Interviewer: A serine at the start of a helix, the usual attachment point for a phosphopantetheine arm, marks this site on the acyl carrier protein of Paenibacillus.

The target sequence is: MSEQLKSQLHTLVGEIIEVDDFASDAHLSEELSIDSMMLIEIVARIEQRYQVKVAEELLPQMTSVDAIYSVVSGLLSGESEAAAGASE

The starting nanobody is: EVQLVESGGGLVQPGGSLRLSCAASGRTSNLYKMGWFRQAPGQEREFVALIRIYNGRTDYSDSAKGRFTISRDNAKNTVYLQMNSLKPEDTGVYFCAAKDIFKPDFDYWGQGTQVTVSS

In silico complex, binder last:
């Protein structure tokens, strides 16, 4: 499950930068040359694919595929936790 | 390595208008917000207005709403603050600031331009 999500996110980032051979901990800006336009595009695709909202304050945390995975996992857990919070 | 240069400050009477400008240069590709903050004597620096570079959406402080307008030159990296109906409490140093999308805070600041509203 978690490996599938990270793999999907790695592919998504790779599609934007047109490279698929990069480390999941590579820094998006410093190592992969992703700029603000490209990060905004990545976020838009994430929001559409996973039906989540990425608040602006989360953007600085999205510095690698690993970091993106952590943010997205939190948003998906928050959505599940919101639904499950009524029973807990 | 972003440089911000403000201009347009000065002395005006209450009710008057000023237009501030901020030109950004250098490595601007990671910027996604630019805006204005101000600092009155003896006060903390406070938010005035910002504009998002990608889509042009704006936010204003309560004190700025209805009197100030932030805008951006379509050609690029210059933002403006049109200040109307100025009051003595608007007096202070106005700073241009810019935000890198990969950083949590505004990391780039101009030197500031003095605005004085006095009769």
């Amino acid at each position: 499950m978690s490996e599938q999500l990270k793999s999907q996110l790695h592919t998504l980032v790779g599609e934007i930068i047109e490279v698929d051979d990069f480390a999941s901990d590579a820094h998006l800006s410093e190592e992969l040359s992703i700029d603000s336009m490209m990060l905004i595009e990545i976020v838009a695709r994430i929001e559409q694919r996973y039906q989540v909202k990425v608040a602006e304050e989360l953007l600085p945390q999205m510095t690698s595929v690993d970091a993106i995975y952590s943010v997205v996992s939190g948003l998906l857990s928050g959505e599940s936790e919101a639904a499950a919070g009524a029973s807990e | 390595e972003v440089q911000l240069v403000e201009s347009g400050g000065g002395l005006v009477q209450p009710g008057g208008s000023l237009r501030l400008s901020c030109a950004a240069s250098g490595r601007t590709s990671n910027l996604y917000k630019m805006g204005w903050f101000r600092q009155a004597p003896g006060q903390e620096r406070e938010f005035v207005a910002l504009i998002r570079i990608y889509n042009g959406r704006t936010d204003y402080s309560d004190s700025a709403k209805g009197r100030f307008t932030i805008s951006r030159d379509n050609a690029k990296n210059t933002v403006y603050l049109q200040m109307n109906s100025l009051k003595p409490e608007d007096t202070g140093v106005y700073f241009c600031a810019a935000k890198d999308i990969f950083k949590p805070d505004f990391d780039y600041w101009g030197q500031g331009t003095q605005v004085t509203v006095s009769s």

How do they meet?

Designer: Every structure here is modeled, and every verdict on binding is a prediction from those models, not a measurement. Numbering is sequential along each chain.

In the binder's CDR1, S29 and L31 make backbone hydrogen bonds to that serine, target S36. Binder N30 hydrogen-bonds to target S29, and Y32 rests on target L59. Binder K33 and, in CDR2, R52 form salt bridges with target E56, while Y54 covers target M37 and I40. In CDR3, I101 sits among target S36, L39, I40 and L59, F102 meets target L28, S29, I34 and L39, and P104 lies against target P60.

Interviewer: What happens with I101L and P104V?

Designer: Computed binding goes far down. These CDR3 residues covered the target's central hydrophobic patch and P60, and the mutant has no reliable placement. Altered branching or the loss of proline's rigidity could be responsible.

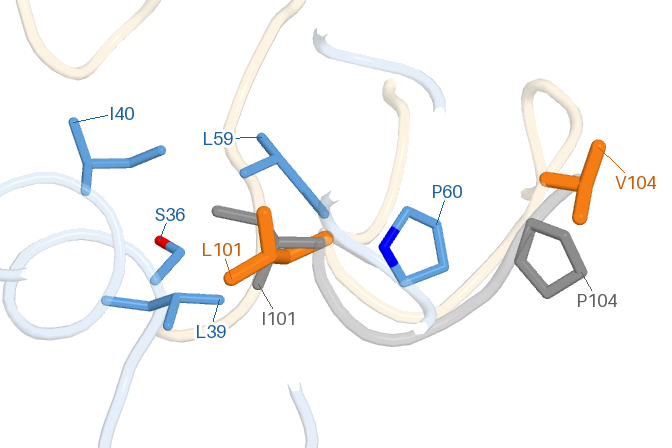
I101L and P104V near target L39, I40, L59 and P60, with old side chains gray, new ones orange and target residues blue. These views use one predicted model apiece and draw its polar contacts as dashes; the text follows the consensus of the predictions, so the two can differ.

Interviewer: And Y32R with Y54W?

Designer: A large predicted loss. The tyrosines lay on target L59, M37 and I40. Charge and extra bulk may suit that nonpolar surface poorly, but the new contacts are uncertain.

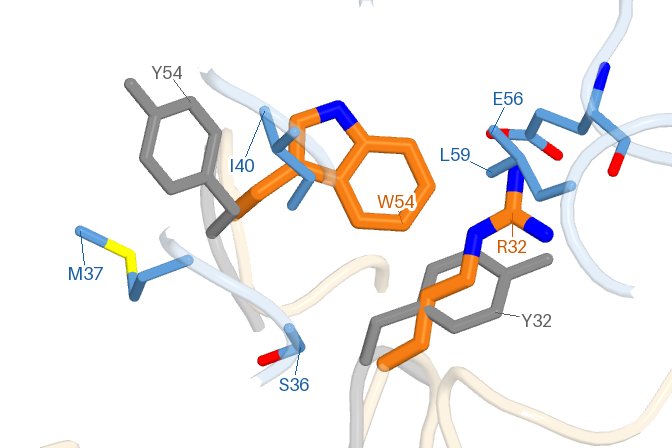
Y32R and Y54W, overlaid on the earlier pose, near target M37, I40 and L59.

Interviewer: What about L31P and Y54F?

Designer: Predicted binding is much weaker, with no trustworthy pose. Proline may distort the backbone that bonded to target S36, while phenylalanine removes a hydroxyl beside target M37 and I40.

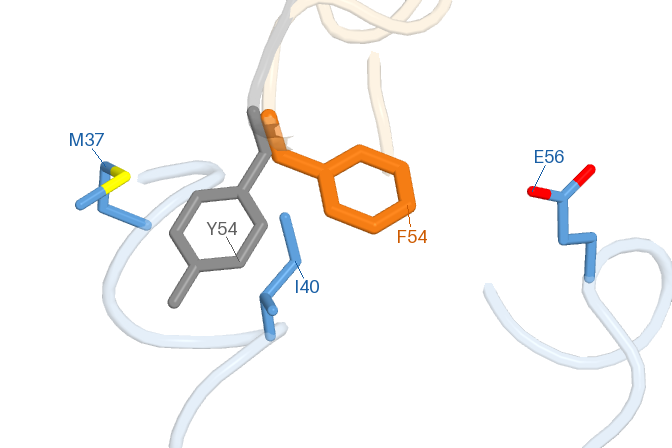
Y54F, overlaid on the earlier pose, near target M37 and I40.

Interviewer: Y32E plus Y54R?

Designer: The calculation strongly disfavors it and cannot place it confidently. Both rings give way to charges, plausibly a poor match for target L59, M37 and I40.

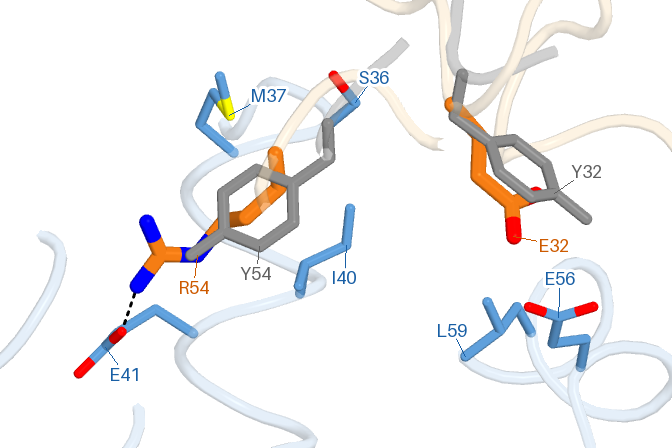
Y32E and Y54R near target M37, I40 and L59.

Interviewer: How do I101W and K103E fare?

Designer: Computed binding drops sharply, leaving the pose unresolved. Tryptophan may be too large for isoleucine's place between target L39, I40 and L59. Binder K103 only grazed target P60, though reversing its charge could also matter.

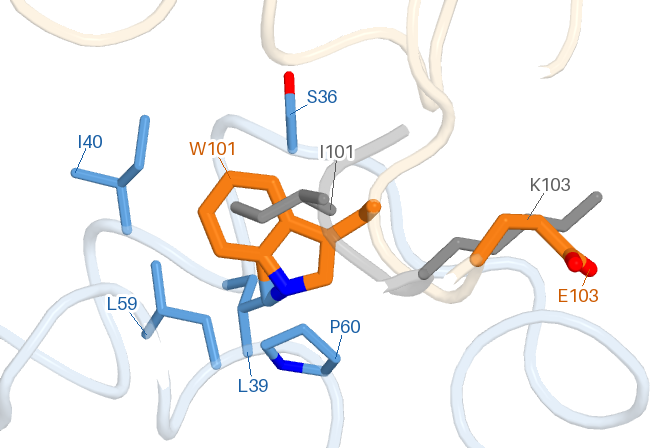
I101W and K103E near target L39, I40, L59 and P60.

Interviewer: Y32K with I101L?

Designer: Another large predicted loss, without a dependable pose. Both original residues touched target L59. Leucine is about as hydrophobic as isoleucine, so shape may count here, unless the lysine is to blame.

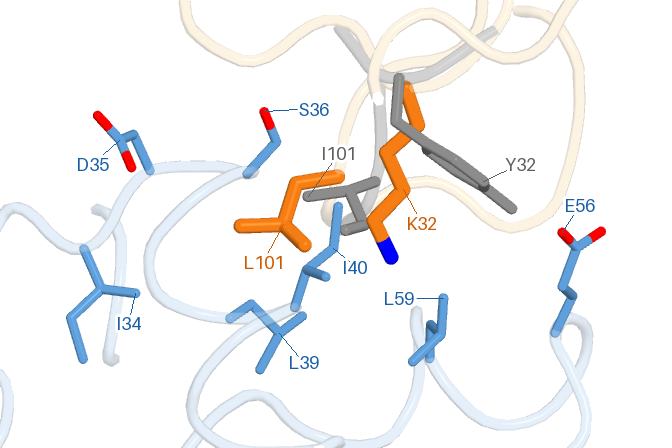
Y32K and I101L, overlaid on the earlier pose, near target L39, I40 and L59.

Interviewer: Y54F and F102L?

Designer: Predicted binding is far weaker, and the placement is uncertain. Leucine may be too small to replace the ring against target L28, S29, I34 and L39, but its effect cannot be separated from Y54F.

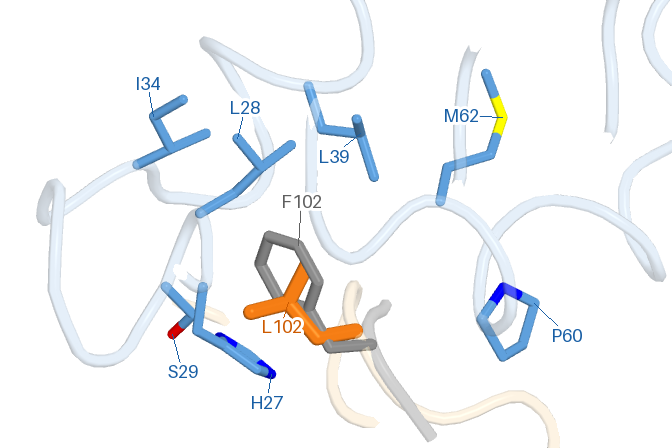
F102L, overlaid on the earlier pose, near target L28, S29, I34 and L39.

Interviewer: What of F102W and F106W?

Designer: Computed binding goes up, and this mutant becomes the working design. W102 keeps target L28, S29 and L39 and trades I34 for T63. Its broader ring probably supplies the gain, since binder position 106 has no lasting contact before or after, but neither edit appears alone.

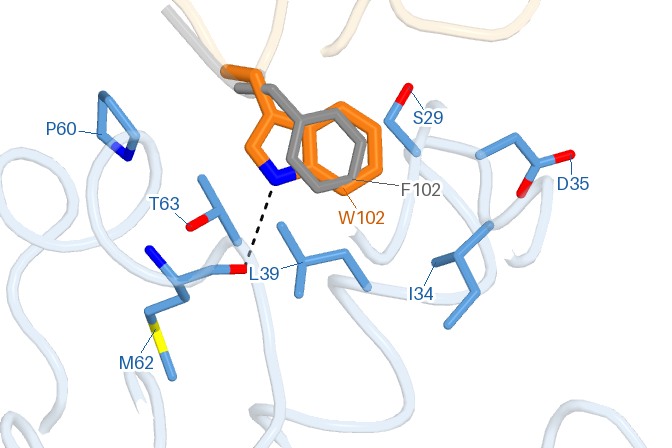
F102W near target S29, L39 and T63.

Interviewer: S29K with Y54H?

Designer: A predicted gain, and both edits carry forward. Binder K29 retains the backbone bonds to target S36. H54 touches target M37 and I40, where tyrosine in the working design reached only M37. The smaller ring may fit better, though lysine could contribute.

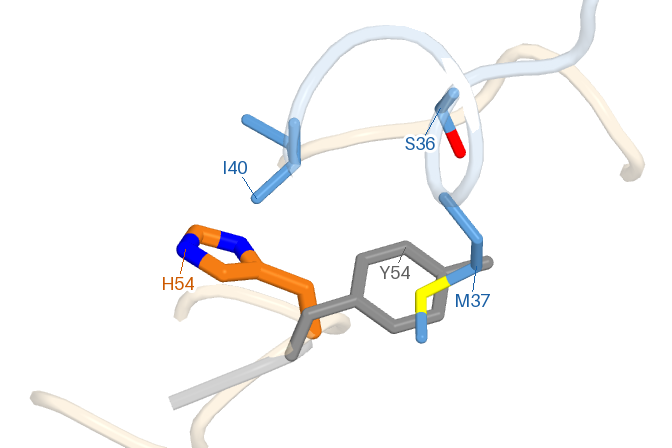
Y54H near target S36, M37 and I40.

Interviewer: R57N and I101D?

Designer: Computed binding falls steeply, and no pose is convincing. Binder R57 in CDR2 had no stable contact, so the likelier cause is aspartate's charge among target L39, I40 and L59.

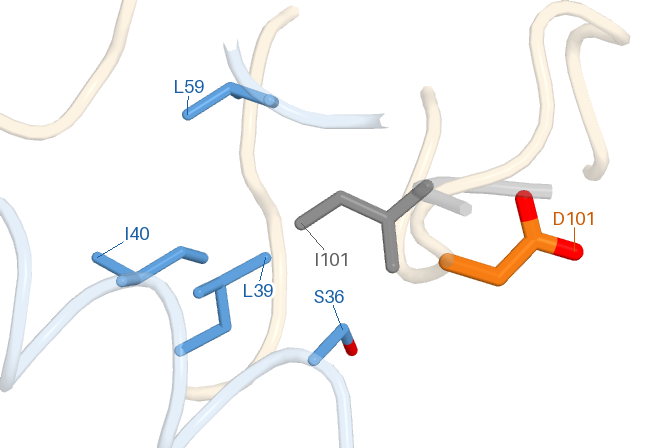
I101D near target L39, I40 and L59.

Interviewer: How about R52K and W102T?

Designer: They are heavily disfavored by the calculation, with no reliable new contacts. Threonine probably cannot cover tryptophan's patch of target L28, S29, L39, M62 and T63, and lysine may pair differently with target E56.

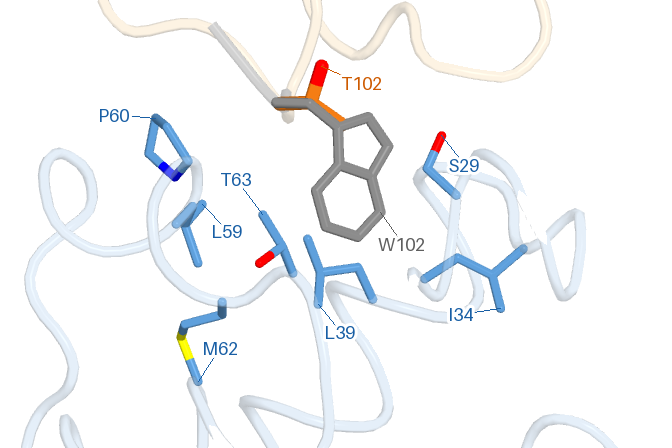
W102T near target S29, L39, M62 and T63.

Interviewer: N30L plus Y32I?

Designer: The predicted loss is large and the pose doubtful. Leucine's side chain cannot reproduce asparagine's hydrogen bond to target S29, and isoleucine removes the ring on target L59. Either could unsettle CDR1.

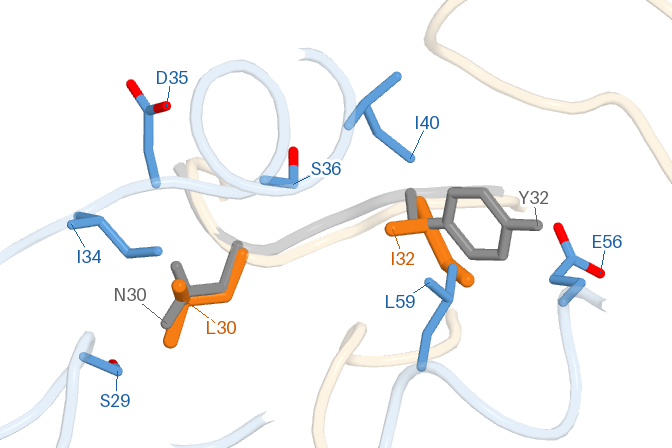
N30L and Y32I near target S29 and L59.

Interviewer: H54Q and I101V?

Designer: Predicted binding is weaker. Q54 keeps target M37 and I40 and adds a hydrogen bond to S36, but the shorter V101 loses target I40. That lost packing may outweigh the new bond.

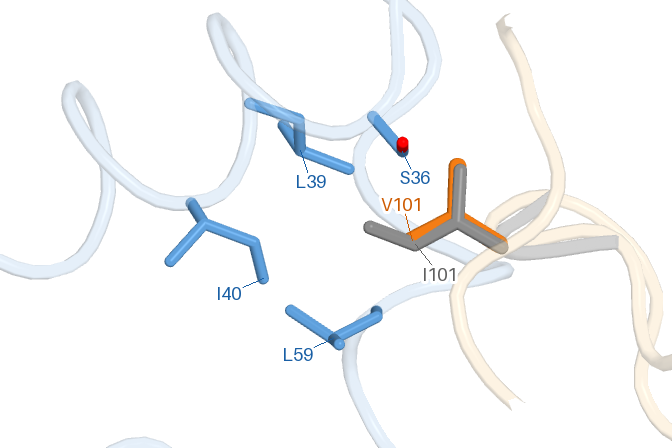
I101V near target S36, L39, I40 and L59.

Interviewer: R52K with I101F?

Designer: Computed binding goes far down, without a settled pose. Phenylalanine may crowd the hydrophobic patch that isoleucine fitted, while lysine may disturb the salt bridge to target E56.

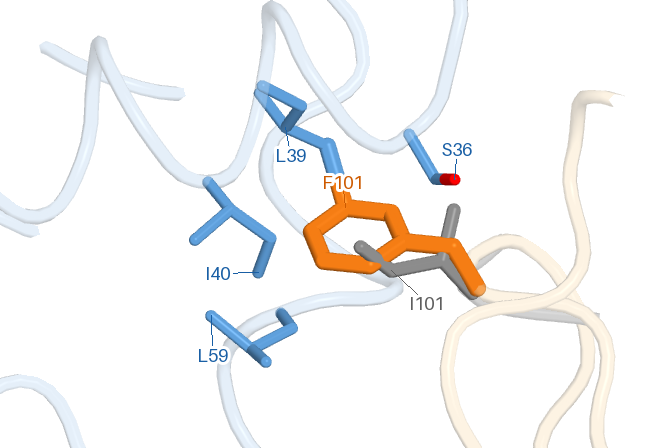
I101F near target L39, I40 and L59.

Interviewer: And R52G with P104V?

Designer: A large predicted loss. V104 rests on target P60, which proline by now only brushed, but glycine gives up the salt bridge to target E56. Losing that contact seems the likelier cause.

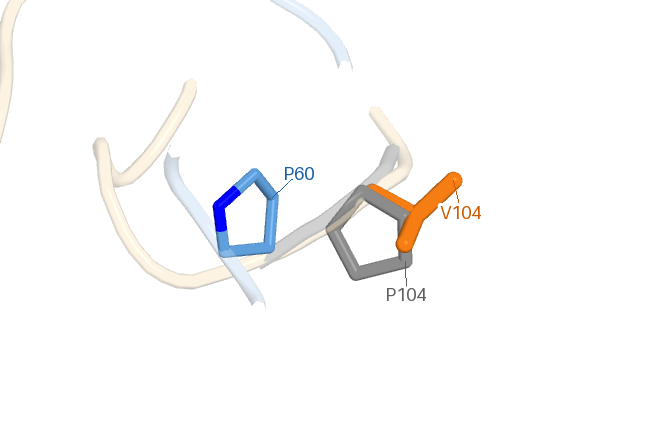
P104V near target P60.

Interviewer: What do Y32H and R52Y do?

Designer: The calculation favors them, and both join the working design. Binder position 32 shifts from target L59 to E56. Y52 replaces the salt bridge with a hydrogen bond and packing against that same glutamate. With binder K33 still supplying a positive charge, polar rings may surround E56 better, though neither edit can take sole credit.

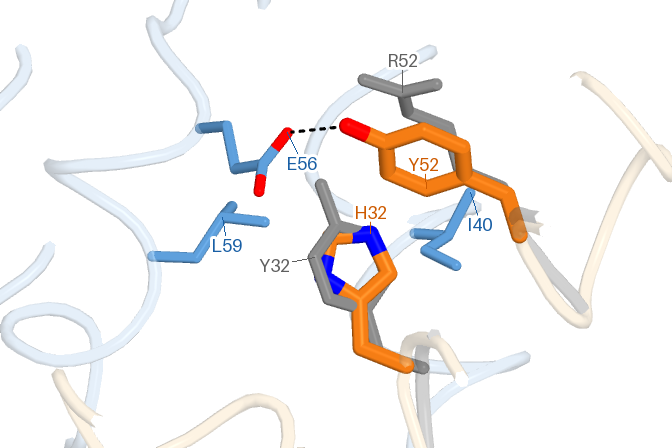
Y32H and R52Y near target E56 and L59.

Interviewer: K103A and P104D?

Designer: Computed binding goes down. Both CDR3 positions only skim target P60 before and after, so the contacts do not explain it.

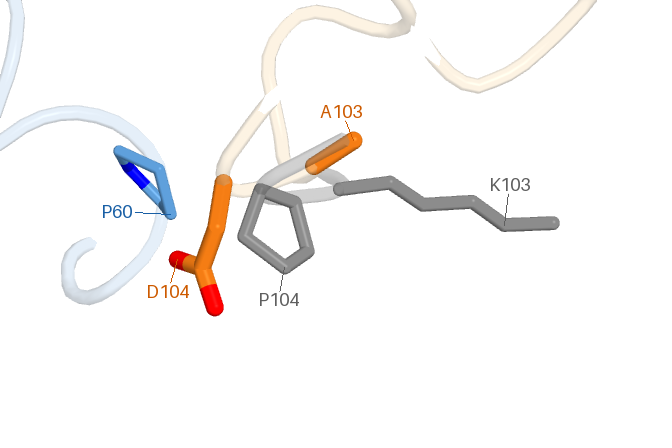
K103A and P104D near target P60.

Interviewer: K33R with Y52F?

Designer: Predicted binding is much weaker. R33 keeps the salt bridge to target E56, and binder W102 gains target M62, but F52 loses the hydrogen bond and most of its contact with E56. That points to tyrosine's hydroxyl, although the bulkier arginine may share responsibility.

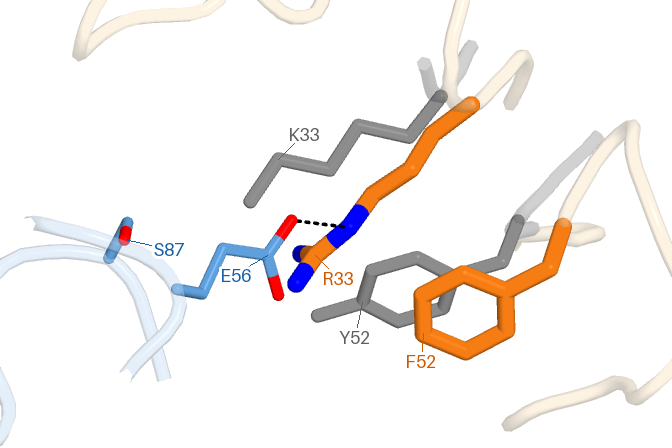
K33R and Y52F near target E56.

Interviewer: K29R and K103L?

Designer: Computed binding is essentially unchanged, so the working design stays. Binder R29 keeps the bonds to target S36, adds one to the backbone of target S33 and leans on D35. L103, like lysine, hardly reaches target P60. Extra contacts need not bring a predicted gain.

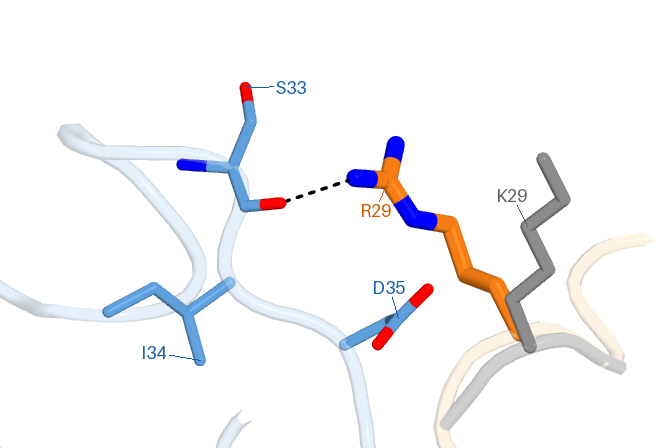
K29R near target S33, I34 and D35.

Interviewer: Which design comes out best?

Designer: The one carrying S29K, Y32H, R52Y, Y54H, F102W and F106W. Its predicted binding is far stronger than the starting nanobody's, with moderate confidence in the modeled interface.

Its sequence is: EVQLVESGGGLVQPGGSLRLSCAASGRTKNLHKMGWFRQAPGQEREFVALIYIHNGRTDYSDSAKGRFTISRDNAKNTVYLQMNSLKPEDTGVYFCAAKDIWKPDWDYWGQGTQVTVSS

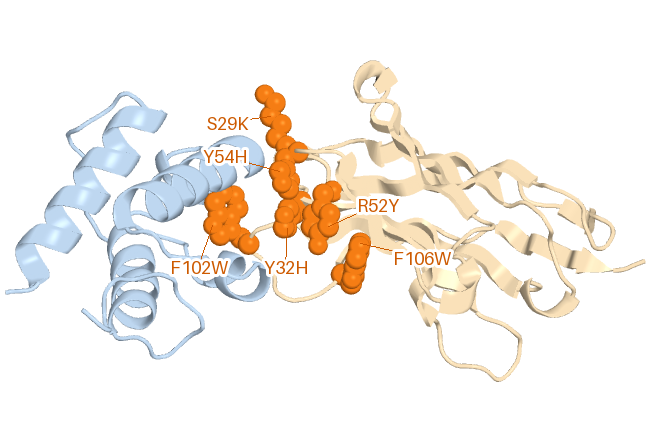
The final complex, with the target pale blue, the binder pale orange and side chains that differ from the start as orange spheres.

Interviewer: So what does this target want from a binder?

Designer: Because the edits come in pairs, single-position preferences are inferences. In CDR3, the predictions favor isoleucine at 101 against target S36, L39, I40 and L59. Beside it they favor tryptophan at 102, which in the final model spans target S29, I34, D35, L39 and T63 and hydrogen-bonds to the backbone of M62.

Around target E56, they favor a salt bridge from binder K33 with the polar rings of H32 and Y52. Binder H54 covers target M37 and I40. CDR1 holds target S36 through the backbone at 29 and 31, and target S29 through hydrogen bonds from R27 and N30.

They disfavor mutants that resize, rebranch or charge binder position 101, shrink 102, put a charged or aliphatic side chain at 32, or remove the hydrogen-bonding groups at 30, 31 or 52.